# Fitting a helical minibinder to a DUF3718 domain

The target, a DUF3718 domain-containing protein from Gammaproteobacteria, offers a helix on which nonpolar side chains lie beside serines and a lysine. A binder must shield the oily surface from water while accommodating those polar groups.

Target sequence: MNFNINQLGTPVLKKMILVVLLFTTHASNAGEIIDTKITSLMFDKQYSHQVYIKTSKQHDSGSKADCQDSVWSFVLKLDSDQAKSMYSMLLAAHMAGKSVTLAGTGRCDAHRSHTIEDLRRVELVSGM

Starting binder, 63 residues: SRFRDFLEVLIDALRQLAGDSEAALKQFARDAINAYVEVDPTVKLSETIEEYVDAVIDYVRNN

The predicted pose of the binder on its target:
């Protein structure tokens, strides 16, 4: 099967290349913060059903998602039983004064500014 | 105590989730209390986990 690229013409090829460049996704490393205290858990009525997380460490213990540009390390949308269980783990660790390890999705979708990475994983450190 | 402070914060968290079913709120509270006991081995519960869950849910429902 021969596709003749010349059939695309210069204007069509430029439009196709531009569209690919505009919609090219690139893999972003998910952020990770290892062995951190939680310093704040915050709900804001303007952004219902999600919790915002501040940590004592920033991303210097792990990678940072390209979109991450906030004092809030992660946001967690409470849209499933699993997400609510993750919040319960954060709450317990925060109140017990115990460290967690947190990892994100590499995406900043839940908060409308798109500058706070979505939380993917909470890891408790047992018996510490 | 730190555990009682946690229960007070748990009540506030449950209010943030008050649109959920009672079963979902109970499961959230159960998960939170179990996680606390897992991470803080100094906690000595004077009641069962379910008794704590029922108490915090009843408090949220009546206040």
């Amino acid at each position: 099967m021969n596709f003749n690229i010349n059939q695309l013409g210069t204007p069509v090829l430029k439009k196709m290349i531009l569209v690919v460049l505009l919609f090219t996704t690139h893999a972003s490393n998910a952020g990770e913060i290892i062995d951190t205290k939680i310093t704040s858990l915050m709900f804001d009525k303007q952004y219902s059903h999600q919790v915002y997380i501040k940590t004592s460490k920033q991303h210097d213990s792990g990678s940072k998602a390209d979109c991450q540009d906030s004092v809030w390390s992660f946001v967690l949308k409470l849209d499933s039983d699993q997400a609510k269980s993750m919040y319960s783990m954060l709450l317990a660790a925060h109140m017990a004064g115990k460290s967690v390890t947190l990892a994100g999705t590499g995406r900043c979708d839940a908060h409308r500014s798109h500058t706070i990475e979505d939380l993917r994983r909470v890891e408790l450190v047992s018996g510490m | 105590s730190r555990f009682r402070d946690f229960l007070e914060v748990l009540i506030d968290a449950l209010r943030q989730l008050a649109g959920d079913s009672e079963a979902a709120l109970k499961q959230f509270a159960r998960d939170a209390i179990n996680a606390y006991v897992e991470v803080d081995p100094t906690v000595k519960l004077s009641e069962t986990i379910e008794e704590y869950v029922d108490a915090v849910i009843d408090y949220v429902r009546n206040n």

Binder helix 1 lays F6, V9, A13 and Q16 across a surface running from target M95 to target F43. Helix 2 sets F28, A32 and Y36 along the target helix, and binder D20 forms a salt bridge with target K84.

Every structure and effect on binding here is computed, not measured. Each round mutates the template, meaning the best design so far, and mutations carry forward only where stated. Residues belong to the binder unless labelled as the target's.

## Round 1: F6V/F28V

If F6V/F28V is made, predicted binding is far poorer. In the template, F6 covers target L91, A92 and M95, while F28 lies against target K84, Y87 and S88. The variant has no reliable placement. Losing broad aromatic surfaces is a plausible cause, though the two mutations cannot be separated.

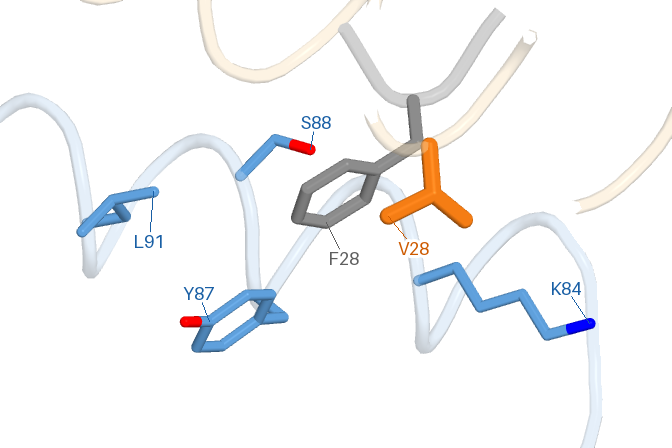
F28V beside target K84, Y87, S88 and L91, with the old side chain gray, the new one orange and target residues blue. Each close-up shows one of several predicted models, with close polar atoms joined by dashes; the discussion ignores those that don't recur across predictions.

## Round 2: A35V

The computed outcome of A35V is no real change in binding. On helix 2, A35 only grazes the target, whereas valine rests against target M89 and A92. However, D31 loses its hydrogen bond to target S85 and V39 leaves target L124, which may cancel the benefit.

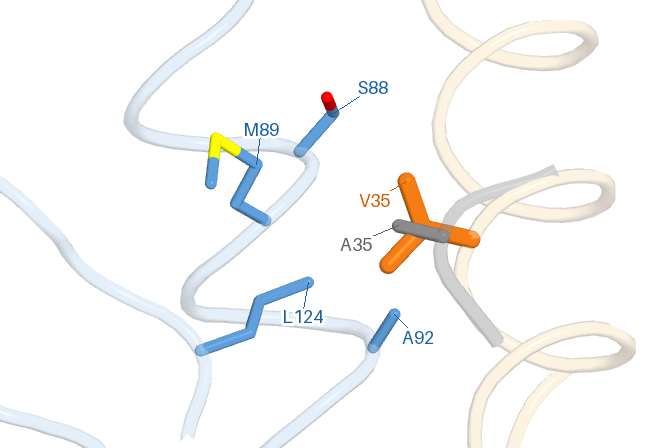
A35V with target S88, M89, A92 and L124.

## Round 3: F28Y/D40P

The F28Y/D40P variant is predicted to perform far worse than the template. Tyrosine adds a hydroxyl to the ring facing the target helix, and proline constrains a loop that skims target A96 and K98. Either could disturb the fit, but the modelled complex is too uncertain to say.

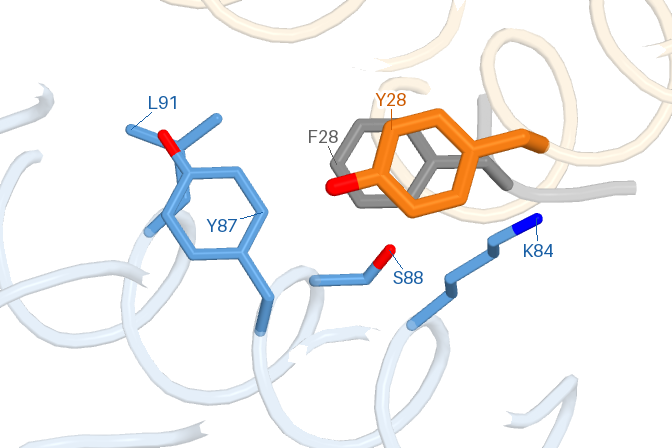
F28Y with target K84, Y87, S88 and L91.

## Round 4: A13F

A13F yields a looser binder in the prediction. The A13 methyl group on helix 1 sits against target Y87. With phenylalanine, no dependable arrangement emerges, suggesting too little room for a ring.

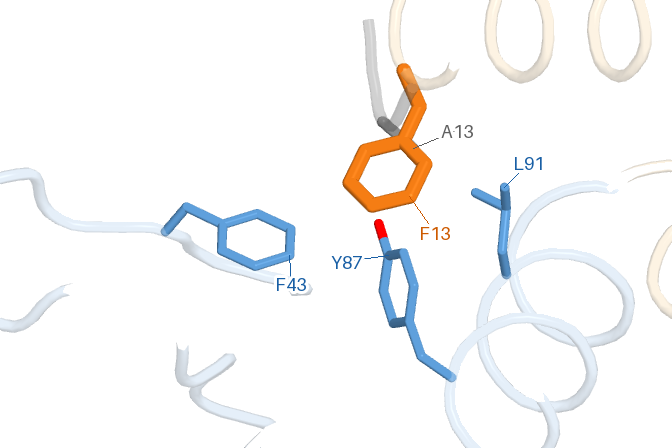
A13F near target F43, Y87 and L91.

## Round 5: V9M/L10E

In the modelled complex, V9M/L10E binds far less favorably than the template. V9 contacts target L91 and M95, and L10 brushes that same leucine. The variant cannot be placed with confidence. Crowding by methionine and a charge beside nonpolar surface are both possible causes.

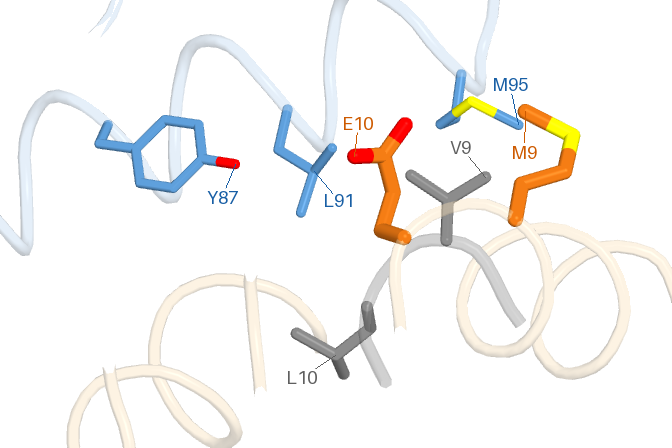
V9M/L10E laid onto the template's pose, with target Y87, L91 and M95.

## Round 6: V9A

In this model, V9A appears to leave the binder far better at binding. Valine touches target L91 and M95, while alanine keeps only the methionine. Fewer contacts can therefore be favorable, perhaps because a smaller side chain lets helix 1 seat more comfortably. V9A joins the template.

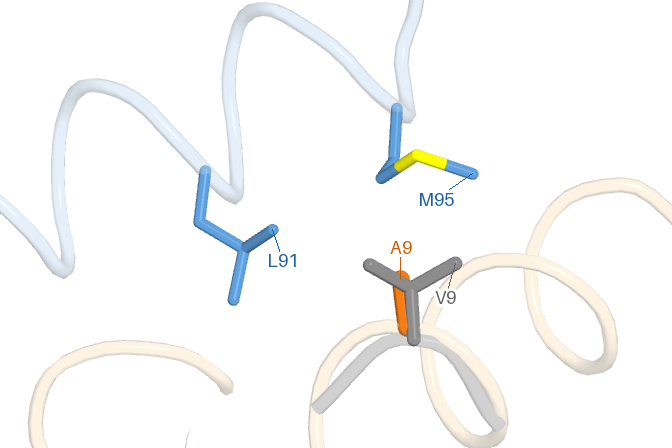
V9A facing target L91 and M95.

## Round 7: Q16A

With Q16A, binding is expected to be far poorer. Glutamine and alanine at this helix 1 position both lean on target F43, so the contacts do not explain the loss.

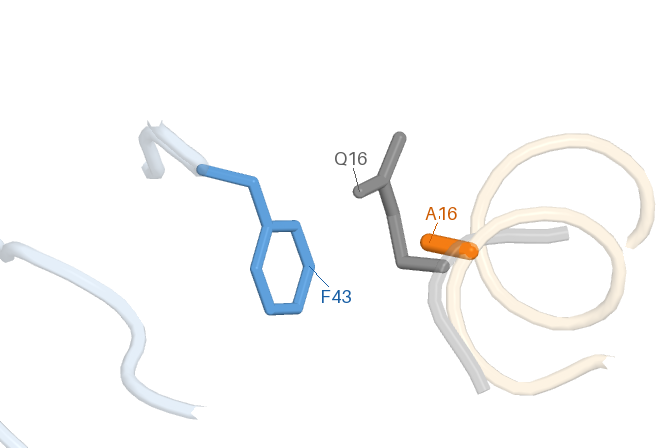
Q16A beside target F43.

## Round 8: L10A/A32V

The predicted outcome of L10A/A32V is a large loss of binding. In the current template, L10 meets target L91 and A32 meets target S88. The variant finds no convincing position. Shortening L10 may leave a gap, and a branched valine at 32 may crowd the serine.

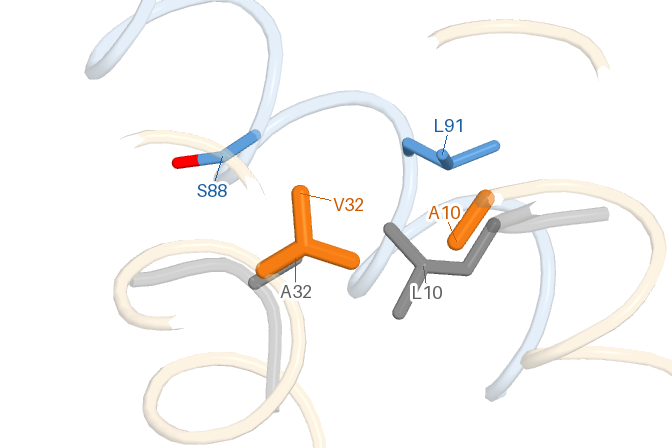
L10A/A32V with target S88 and L91.

## Round 9: A13T/E51D

In the calculation, A13T/E51D performs far worse than the template. Threonine keeps the contact with target Y87 and adds target F43, while position 51, on helix 3, makes no lasting contact in either form. Suspicion falls on threonine's bulk or hydroxyl, although its effect is not isolated.

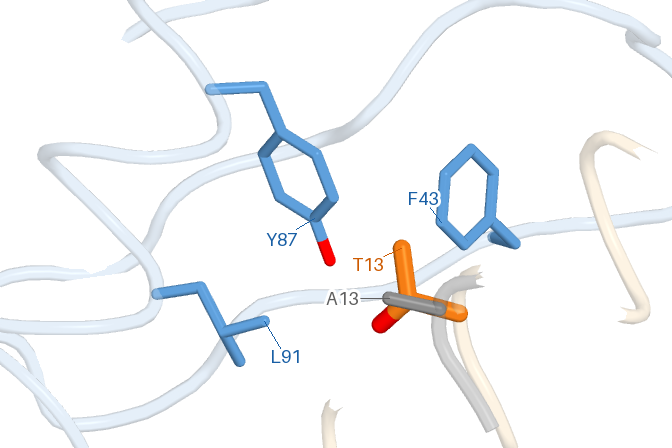
A13T near target F43, Y87 and L91.

## Round 10: F28E/A35V

F28E/A35V is predicted to yield a far looser binder. Its bound geometry is unresolved. A35V alone is neutral on the earlier template, so the likelier cause is exchanging the ring beside target Y87 for a carboxylate, which is costly to remove from water.

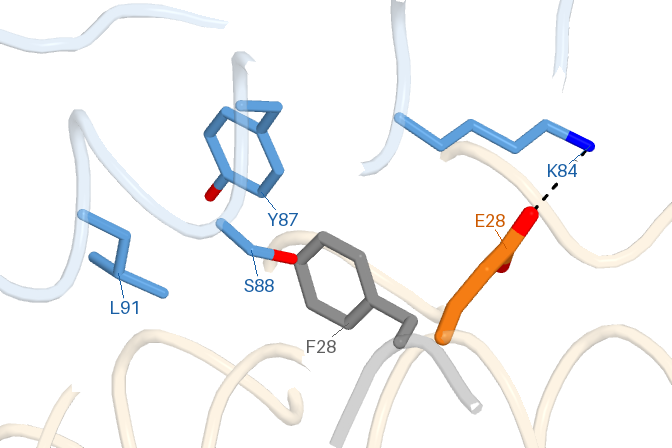
F28E with target K84, Y87, S88 and L91.

## Round 11: F28R

In the computed complex, F28R binds far less favorably. Phenylalanine's fit against target K84, Y87 and S88 gives way to an uncertain placement. Arginine probably replaces the ring poorly, being flexible and bringing positive charge near the target lysine.

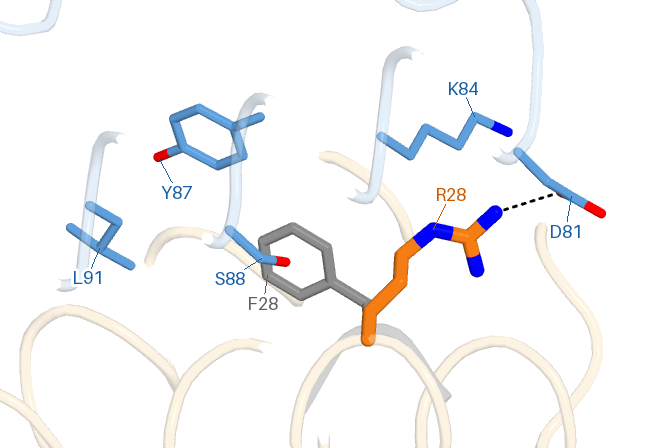
F28R with target D81, K84, Y87, S88 and L91.

## Round 12: Q16G

Q16G appears, in this model, to leave the binder worse at binding. Glycine retains little of glutamine's contact with target F43 and generally destabilizes helices. Yet the penalty is milder than alanine's, so side-chain size alone cannot explain this position.

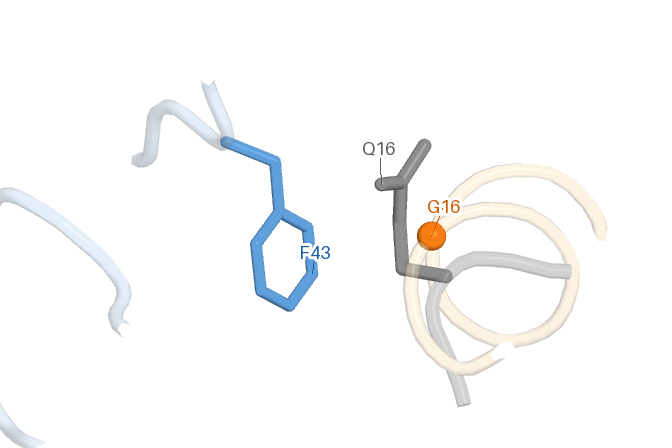
Q16G beside target F43.

## Round 13: F28W

If F28W is made, predicted binding is far poorer. Tryptophan stays against target K84 and Y87 and gains hydrogen bonds to target S88 and the target K84 backbone. L17 also reaches target L78. These additions do not guarantee a better fit, and the larger ring may shift how the helices meet.

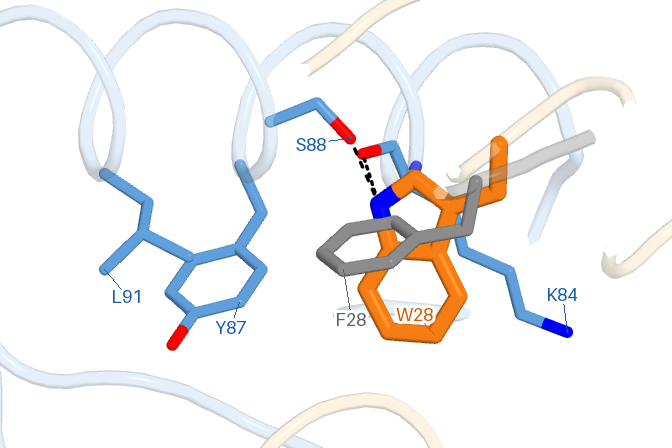
F28W with target K84, Y87, S88 and L91.

## Round 14: V39L

The computed outcome of V39L is a gain in binding. At the end of helix 2, valine touches target K98 and L124. Leucine keeps both and extends to target A92, A93 and A96, apparently filling nonpolar space beyond valine's reach. R2 also gains a hydrogen bond to the target M95 backbone. V39L joins V9A in the template.

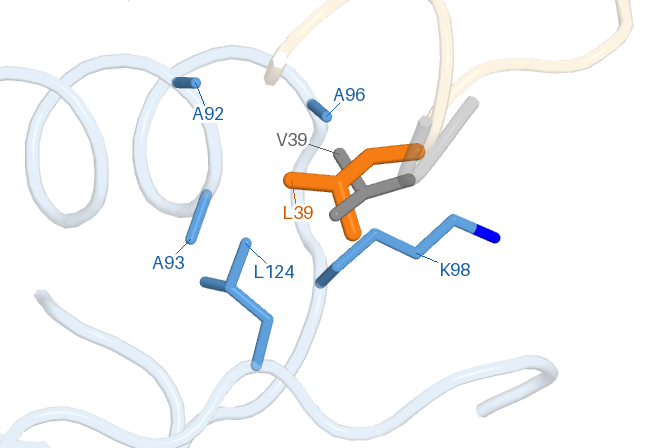
V39L among target A92, A93, A96, K98 and L124.

## Round 15: A13M

The A13M variant is predicted to perform far worse than the template. Methionine reaches beyond target Y87 to target F43 and L91, and D31 gains a hydrogen bond to target S85. But R2 no longer rests on target A96, nor F28 on target L91. Bulk at 13 seems to displace packing elsewhere, consistent with the phenylalanine and threonine results.

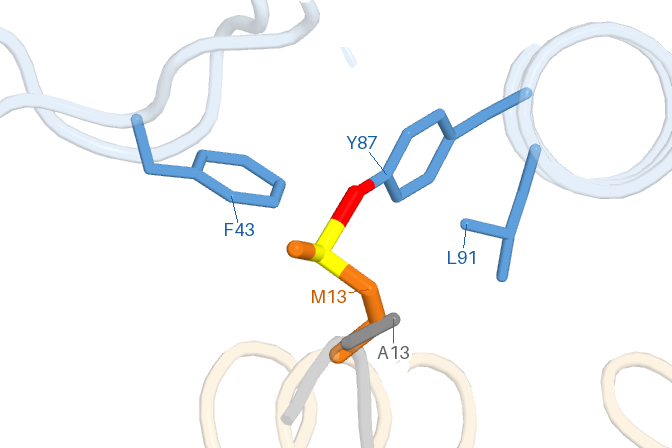
A13M near target F43, Y87 and L91.

## Round 16: A35V/E38R

A35V/E38R yields a tighter binder in the prediction. Where alanine skims target A92, valine engages target M89 and A92, and L39 picks up target M128. Neither glutamate nor arginine at 38 holds a steady contact here. Since A35V alone is neutral in round 2, the gain could reflect the altered charge, the newer template or a combination. Both mutations enter the template.

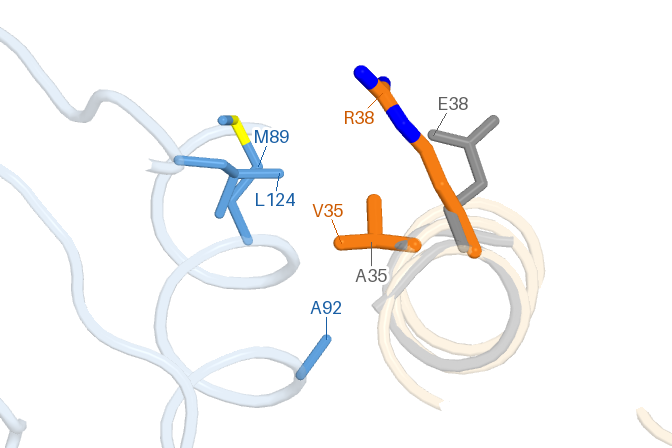
A35V/E38R with target M89, A92 and L124.

## Round 17: F6Y/Q16V

In the modelled complex, F6Y/Q16V binds far less favorably. Position 6 still covers target L91, A92 and M95, and position 16 still meets target F43. Elsewhere, L17, F28 and A32 lose contact with target Y87, L91 and S88, respectively. The added hydroxyl, the branched valine or both may unsettle the wider interface.

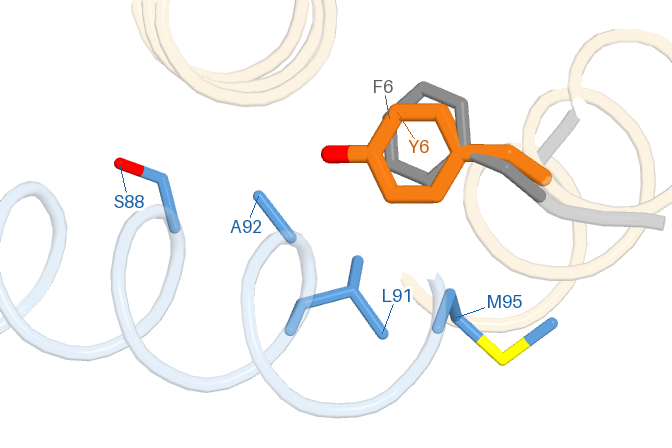
F6Y with target S88, L91, A92 and M95.

## Round 18: S46T

In this model, S46T leaves the binder no better or worse at binding. Neither residue at this loop position makes a persistent target contact, so the extra methyl group presumably has little to act on. The template keeps serine.

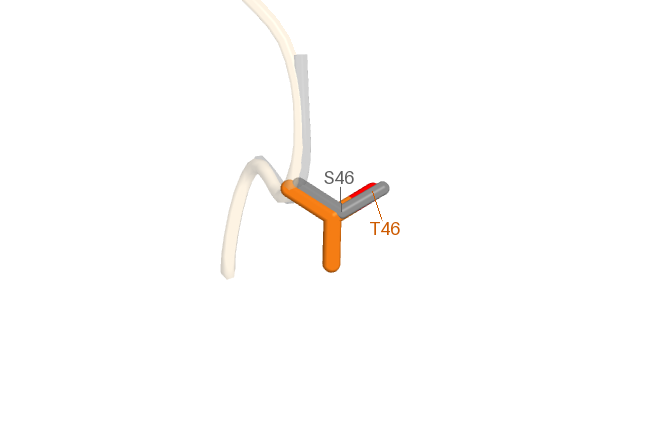
S46T, with no target residue close enough to draw.

## Round 19: L17Y

With L17Y, binding is expected to be far poorer. On helix 1, leucine rests against target Y87. Tyrosine adds target L78 and K84, and D31 hydrogen-bonds to target S85, but F6 loses target L91. Extra bulk at one end of the helix may loosen the other.

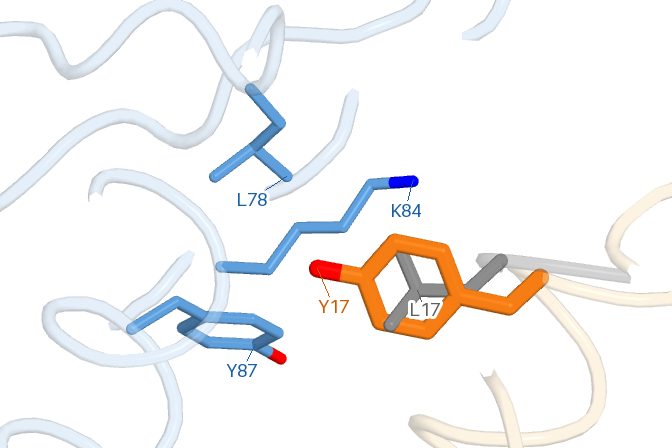
L17Y with target L78, K84 and Y87.

## What this target wants from a binder

The best design is the round 16 variant, V9A/A35V/E38R/V39L. It has a confidently modelled interface and is predicted to bind far better than the start.

Final sequence: SRFRDFLEALIDALRQLAGDSEAALKQFARDAINVYVRLDPTVKLSETIEEYVDAVIDYVRNN

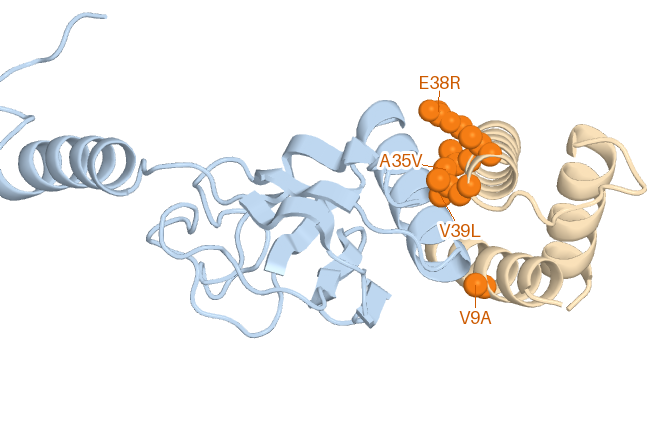
The final complex, with the target pale blue, the binder pale orange and side chains that differ from the start as orange spheres.

The predictions favor phenylalanine at binder position 28, against target Y87, S88 and L91, and support keeping it at 6, although F6 is only changed alongside other mutations. They favor small alanines at 9 and 13, facing target M95 and Y87, and leucine's longer reach at 39. Glutamine is preferred at 16, for unclear reasons, and leucine over tyrosine at 17. V35 and R38 are supported only as a pair.

L10, A32 and Y36 complete the modelled packing. Around it, R2 hydrogen-bonds to the target backbone and D20 pairs with target K84, though none of these residues is tested alone.

The predictions disfavor charge or a larger ring at 28, added bulk at 13 and truncation at 16. Above all, they favor side chains sized to their space, since new contacts at one position can come with lost packing at another.